# A three-helix minibinder for a retinoic acid-binding protein

The starting design is a 63-residue, three-helix minibinder with no reliably predicted way of sitting on its target, a cellular retinoic acid-binding protein 2-like protein from acorn worms (Enteropneusta). All structures and outcomes here are computed, and none has been checked by experiment.

Target: MKNMTGKWKQCKAENLEVLLKKMGVGKLHREIISKVIPSLEIYQDGDHFIIRTVTKFRDVELNFTVGECFIDTTLSGENRKAVARWEHGGQRLVVTEFDDKDGKQQTQRELASENELLVTLLYRGVTAKRYFTRVKQH

Starting design: MTYEEAKERFFRPMLAAMLRVLADAIERGAPPEVIESIAKEIREFAENGLTNDKYFRLWNQLR

Predicted complex (target, then binder):
């Protein structure tokens, strides 16, 4: 079975609008973001991950090792602590990010099949899901 | 991401997209209260979009 390494394109999203509203995102931004179709470029070597999210507005990269705390720094200079763990016997990658103001936020990633990646977003009781399909490499 | 990189890659394109939404609403004849609501969000972003962390939290949802 292949790991999460590869290129991925979002094909479907559920409840993302509700999640963004819960996070305090304004209606105009929600409308703009709902039309953005992200791609993921994932490199996985055992417990080490590089996850690059690509959109028309910006590229964002996470680089971490499961179990090791890492820092996600915003443009305002605010640091957010994060740590990843495995769940369900190594089938689900769970990244938890903490913010003193917003509390705990969780992103779960798991392979639904060799070519299907499910990303589940949890924030303050709201769950959103993003579905990705593997893109063939050229 | 540096401040100048964020300005060019995130702030300017997002603000431009917001302005296009406003222009489209005006051309469609949206009610004044809808136009005002959009304009208020644009102003808030123009003033705080490079410094207020809430605008960057949404990109965590794209990860």
């Amino acid at each position: 079975m292949k790991n999460m390494t590869g290129k991925w394109k979002q094909c479907k999203a559920e409840n993302l609008e509700v999640l963004l509203k819960k996070m305090g995102v304004g209606k105009l931004h929600r409308e703009i973001i709902s039309k953005v179709i992200p791609s993921l470029e994932i490199y996985q070597d055992g417990d080490h991950f590089i996850i690059r999210t690509v959109t028309k507005f910006r590229d964002v990269e996470l680089n971490f090792t499961v179990g090791e705390c890492f820092i996600d720094t915003t443009l305002s200079g605010e640091n957010r602590k994060a740590v990843a763990r495995w769940e369900h016997g190594g089938q689900r990658l769970v990244v938890t990010e903490f913010d003193d103001k917003d509390g705990k936020q969780q992103t779960q990633r798991e392979l639904a099949s060799e070519n299907e990646l499910l990303v589940t977003l949890l924030y303050r009781g709201v769950t959103a899901k993003r579905y990705f399909t593997r893109v063939k490499q050229h | 991401m540096t401040y100048e990189e964020a300005k060019e890659r995130f702030f300017r394109p997002m603000l431009a997209a917001m302005l296009r939404v406003l222009a489209d609403a005006i051309e469609r004849g949206a009610p004044p209260e809808v136009i005002e609501s959009i304009a208020k969000e644009i102003r808030e972003f123009a003033e705080n979009g490079l410094t207020n962390d809430k605008y960057f939290r949404l990109w965590n949802q794209l990860r």

Each trial swaps binder residues in the parent sequence, the best design up to that point, and is judged against it.

## Helix 2 and the C-terminal end

Trial 1. What does Leu62→His do in helix 3, where the leucine has no dependable partner yet?

Prediction: The modelled interface deteriorates. The binder's placement stays uncertain, so contacts cannot say why.

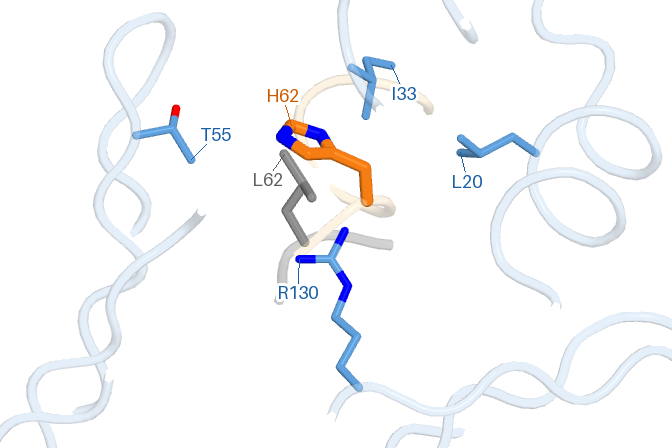
Leu62→His near target Leu20, Ile33, Thr55 and Arg130, with the old side chain gray and overlaid on the new pose, the new one orange and target residues blue. Here and below, any dashes link polar atoms that lie close in one sampled model; the text goes by what most predictions agree on, which may be fewer bonds.

Trial 2. What about Glu41→Lys in helix 2 together with Leu62→Ser, both at positions without settled contacts?

Prediction: The pair is expected to reduce affinity. No clear pose emerges, and neither swap can be singled out.

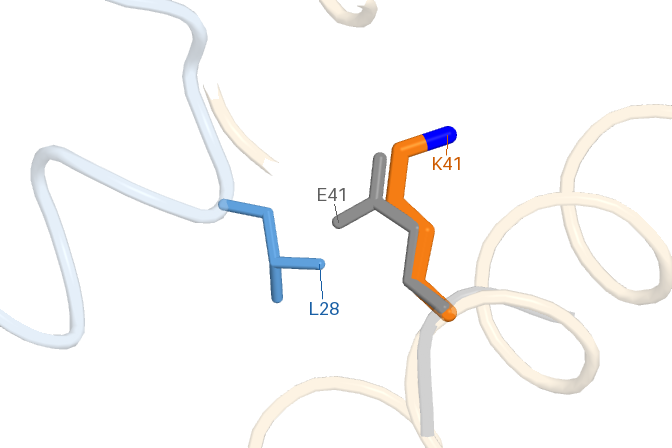
Glu41→Lys near target Leu28, with the old binder overlaid on the new pose.

Trial 3. How does Glu41→Val fare with Arg63→His, which changes the equally unplaced terminal residue?

Prediction: Together they are predicted to weaken binding. Again there is no trustworthy pose to interpret.

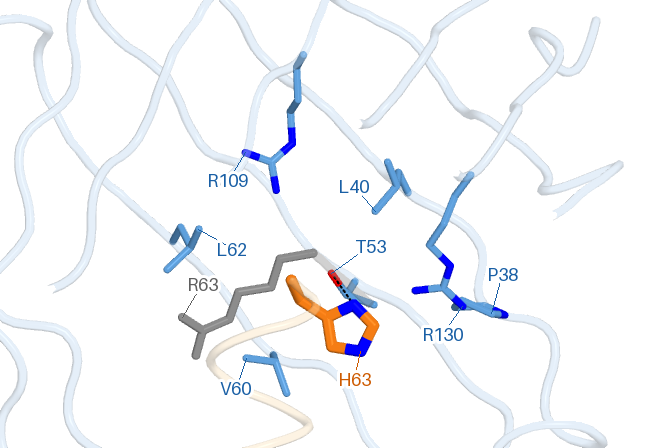
Arg63→His near target Thr53, Val60, Leu62 and Arg109.

Trial 4. Gln61 in helix 3 also lacks a defined partner. What follows from Gln61→Phe?

Prediction: The modelled interface improves, and this becomes the parent sequence. The binder now has a definite pose, with Phe61 against target Leu20, Ile33 and Leu121. Burying an aromatic ring among these nonpolar side chains probably supplies an anchor that polar glutamine cannot.

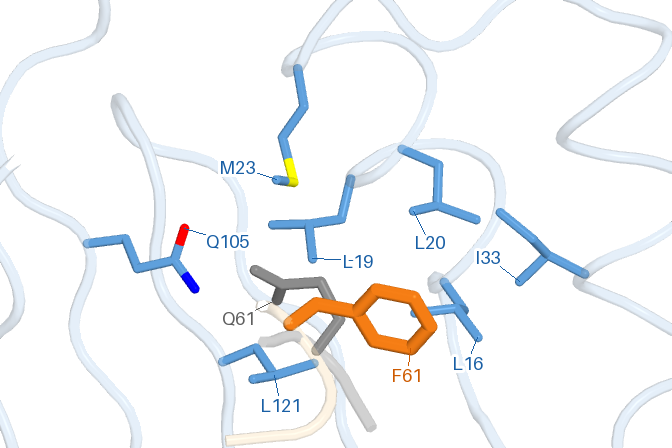
Gln61→Phe among target Leu20, Met23, Ile33 and Leu121.

## Binder positions 53 and 18

Trial 5. Asp53 in helix 3 lies near target Glu78, another negative charge. What comes of Asp53→Ser?

Prediction: Predicted affinity decreases sharply, and the pose becomes uncertain. Removing a like-charge pair might seem favorable, so the contacts do not explain this result.

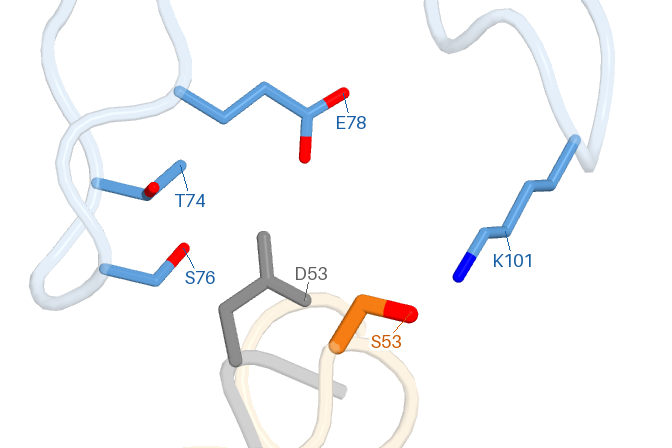
Asp53→Ser overlaid on the earlier pose, near target Thr74, Ser76 and Glu78.

Trial 6. Met18 in helix 1 rests on target Leu28, His29 and Ile32. How does Met18→Leu compare?

Prediction: The swap is predicted to be very harmful, leaving no reliable pose. Both residues are hydrophobic, so the difference may lie in how methionine's flexible, unbranched chain fits this helical surface.

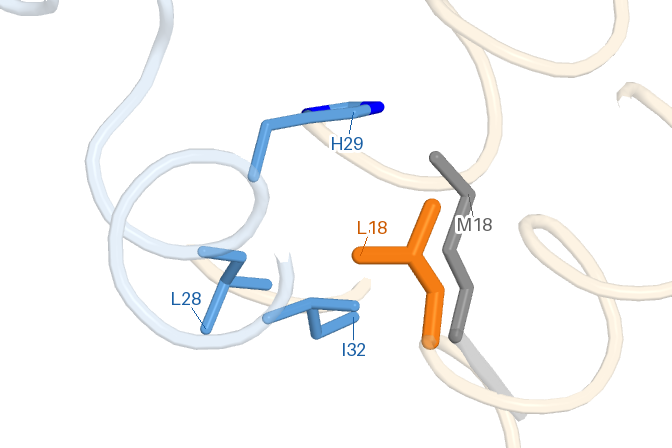
Met18→Leu beside target Leu28, His29 and Ile32.

Trial 7. What if Met18→Leu comes with Asp53→Asn, changing both that packing and the charge near target Glu78?

Prediction: The modelled interface deteriorates greatly, and the pose again dissolves. Leu18 does this alone, so we learn only that Asn53 fails to rescue it.

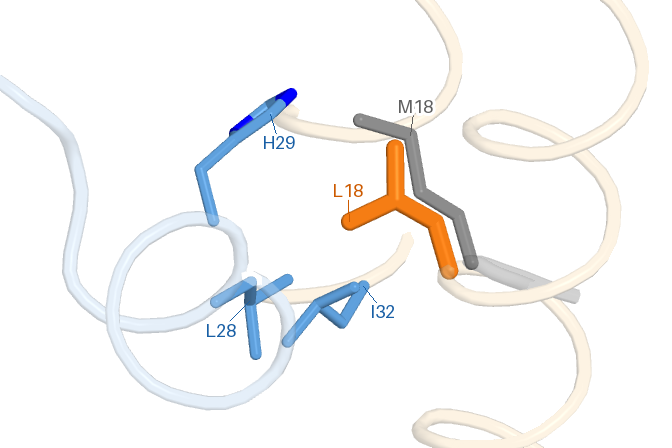
Met18→Leu, in the double swap, beside target Leu28, His29 and Ile32.

## Helix 3 and the terminal residue

Trial 8. Arg63 forms salt bridges with target Asp72 and Glu97, touches target Val60 and Leu62, and hydrogen-bonds through its backbone to target Arg109. What does Arg63→Gln change?

Prediction: It is predicted to be harmless but brings no gain, so the parent sequence stays. Gln63 loses the salt bridges and hydrogen-bonds to target Thr53, while binder Asp53 gains bonds to target Thr74 and Ser76. These may offset the loss.

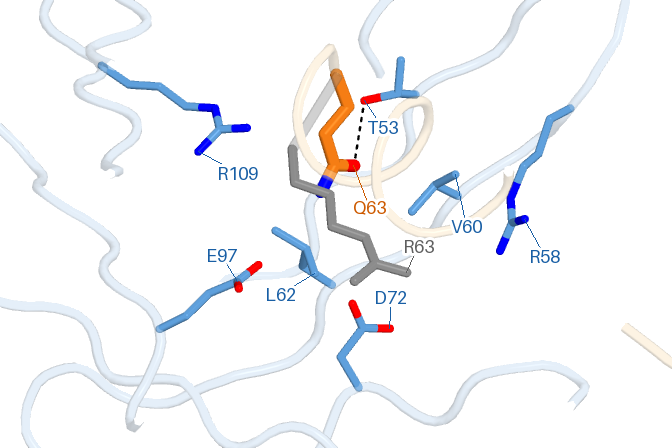
Arg63→Gln near target Thr53, Val60, Asp72 and Glu97.

Trial 9. What happens when Asp53→Ser joins Arg63→Tyr, replacing the acid near target Glu78 and the salt-bridging arginine?

Prediction: Predicted affinity barely moves, and the parent sequence stands. Ser53 hydrogen-bonds to target Glu78, and Tyr63 lies against target Val36, Pro38, Thr53, Thr55 and Arg130. Given how Ser53 fares alone, the tyrosine's packing may compensate by holding the pose.

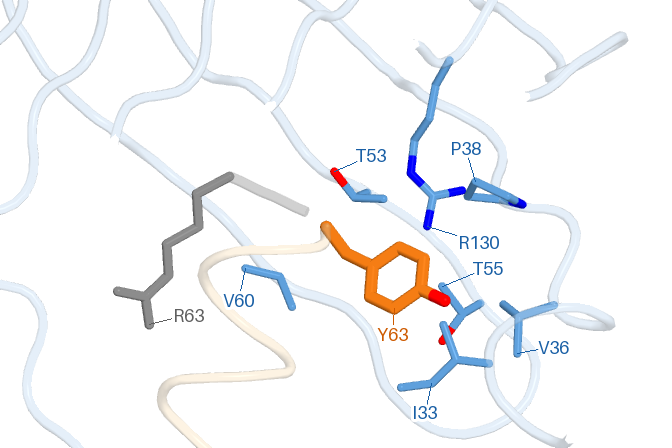
Arg63→Tyr near target Val36, Pro38, Thr53 and Arg130, with the old binder overlaid on the new pose.

Trial 10. Arg57 in helix 3 makes a salt bridge with target Asp102. What is the effect of Arg57→Asn?

Prediction: It is expected to enhance affinity and joins the parent sequence. Asn57 settles against target Gly77, and binder Arg63 gains a hydrogen bond to the backbone of target Thr73. The shorter side chain may suit this loop well enough to outweigh the lost salt bridge.

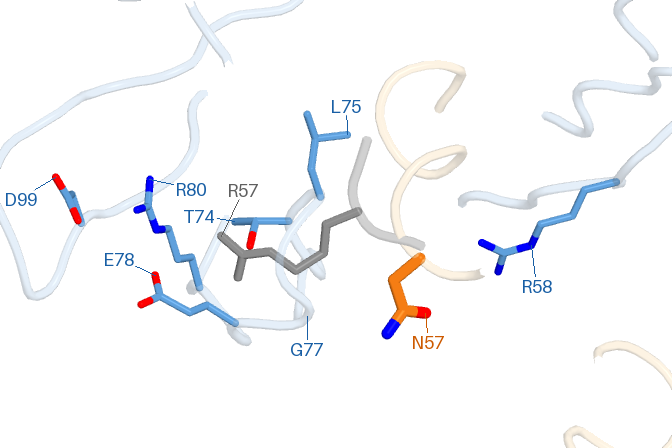
Arg57→Asn near target Thr74, Leu75 and Gly77.

Trial 11. Arg63 now holds target Asp72 and the backbone of target Thr73. What does Arg63→Gln do in this setting?

Prediction: This time it is predicted to weaken binding greatly. Gln63 still packs on the target's strands but loses both links, and binder Phe61 leaves target Leu20 and Ile33. The compensating bonds of trial 8 are not gained here, which may explain why the same swap fares differently.

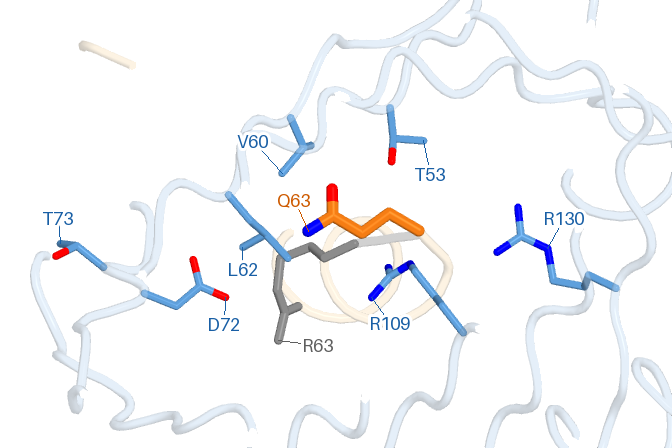
Arg63→Gln near target Val60, Asp72, Thr73 and Arg109.

Trial 12. Asn60 hydrogen-bonds to target Arg58 and the backbone of target Thr73 and Thr74. Where does Asn60→Tyr lead?

Prediction: Predicted affinity decreases. Tyr60 leans on target Val60 and Thr73, but the asparagine's hydrogen bonds vanish, as does binder Arg63's bond to target Thr73. Ring packing seems a poor exchange for a compact amide beside polar backbone.

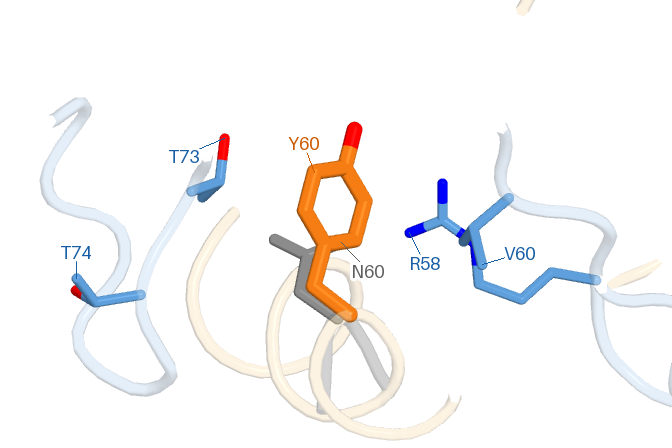
Asn60→Tyr near target Arg58, Val60, Thr73 and Thr74.

## Nonpolar side chains across the helices

Trial 13. Phe10 and Pro13 in helix 1 both touch target Phe57. What do Phe10→Tyr and Pro13→Leu do together?

Prediction: They are predicted to strengthen binding, and both enter the parent sequence. Each still touches target Phe57, while Tyr10 also packs on target Arg58 and His29 and hydrogen-bonds to that histidine. Binder Val21, Ile42 and Phe45 gain contacts with the target helix, although Asn60 loses its bond to target Arg58. The new hydroxyl may help, as may replacing a helix-disrupting proline, but their shares cannot be separated.

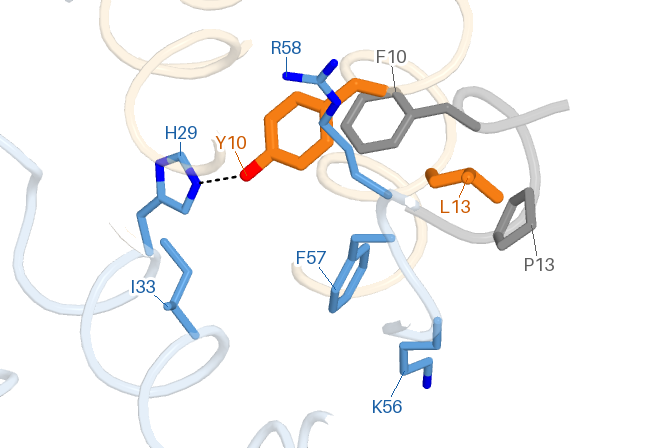
Phe10→Tyr and Pro13→Leu near target His29, Phe57 and Arg58.

Trial 14. Trp59 in helix 3 spans target Ile33, Val36, Thr55, Phe57 and Arg58. What results from Trp59→Asn?

Prediction: The swap is expected to reduce affinity. Asn59 only grazes target Ile33, Arg58 and Leu75, and binder Leu58 loses target Ile33. A small amide probably cannot fill the space that the broad indole ring occupies.

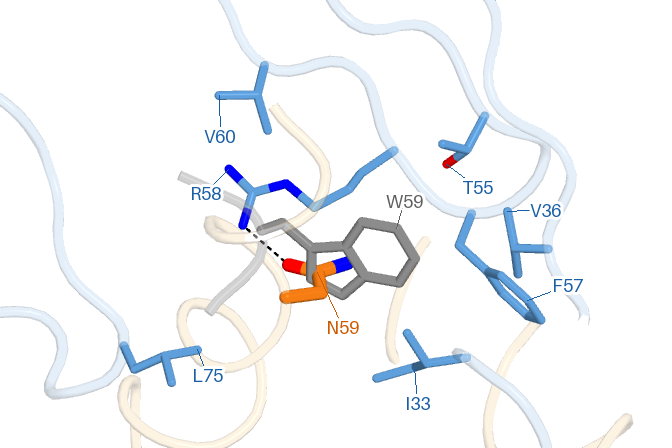
Trp59→Asn among target Ile33, Val36, Phe57 and Arg58.

Trial 15. Phe45 in helix 2 lies against target His29. How about Phe45→Leu?

Prediction: The modelled interface deteriorates. Leu45 keeps no lasting contact with the target, and binder Ile42 loses target Leu28. Leucine likely lacks the ring's reach and flat face.

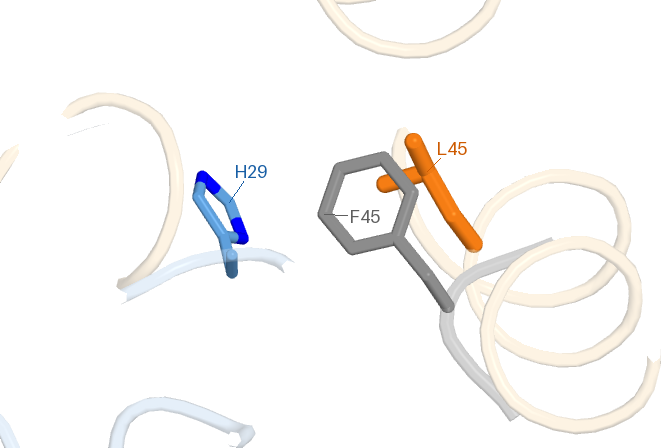
Phe45→Leu near target His29.

Trial 16. Met18 still sits on target Leu28, His29 and Ile32. What does Met18→Tyr bring?

Prediction: Predicted affinity decreases steeply. Tyr18 keeps those partners and adds a hydrogen bond to target His29, so the contacts alone do not explain the drop. With leucine also disfavored, methionine's slim, adaptable shape may be what matters.

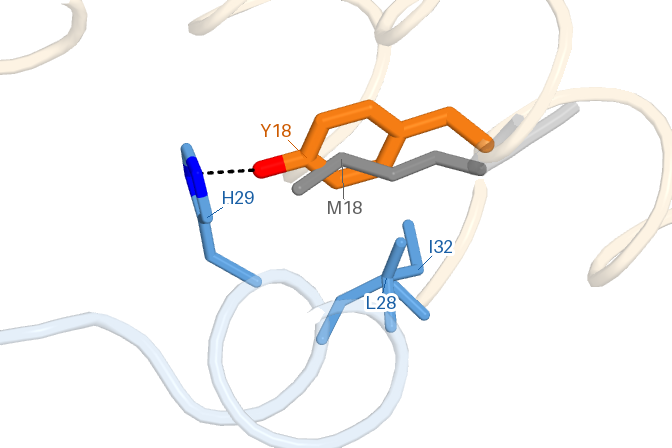
Met18→Tyr beside target Leu28, His29 and Ile32.

## The whole interface

The best design comes from trial 13 and carries Phe10→Tyr, Pro13→Leu, Arg57→Asn and Gln61→Phe. Its modelled interface is far better than the starting one and is predicted with confidence.

Final design: MTYEEAKERYFRLMLAAMLRVLADAIERGAPPEVIESIAKEIREFAENGLTNDKYFNLWNFLR

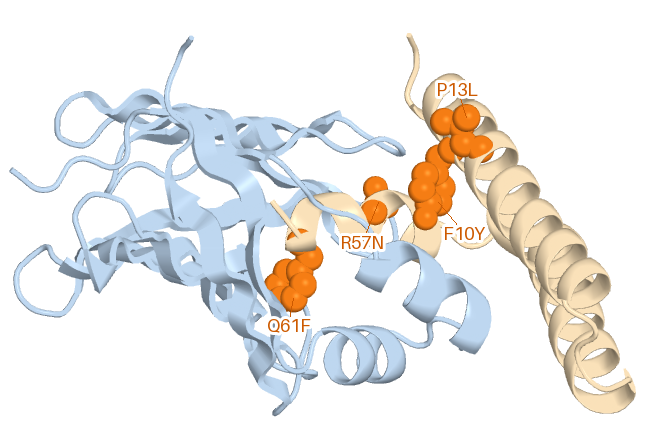
The final complex, with the target pale blue, the binder pale orange and side chains that differ from the start as orange spheres.

What does this target want? The predictions favor aromatic anchors on binder helix 3: Phe61, which ends up against target Met23, Gln105, Leu121 and Tyr123, and Trp59, which covers target Ile33, Val36 and Phe57. Against the target helix bearing Leu28, His29 and Ile32, they favor flexible Met18 and aromatic Phe45, with the Tyr10 and Leu13 pair meeting target Phe57.

The polar stretch from target Asp72 to Gly77 appears to suit compact amides at binder positions 57 and 60. In the final pose, Asn57 hydrogen-bonds to the backbone of target Thr74 and Leu75, while a positive Arg63 pairs with target Asp72 and Glu97.

The predictions argue against shrinking binder Trp59 or Phe45, placing leucine or tyrosine at position 18, and putting tyrosine at 60. They also counsel against removing the charge at 53 or 63 in isolation, since the modelled cost depends on the rest of the binder.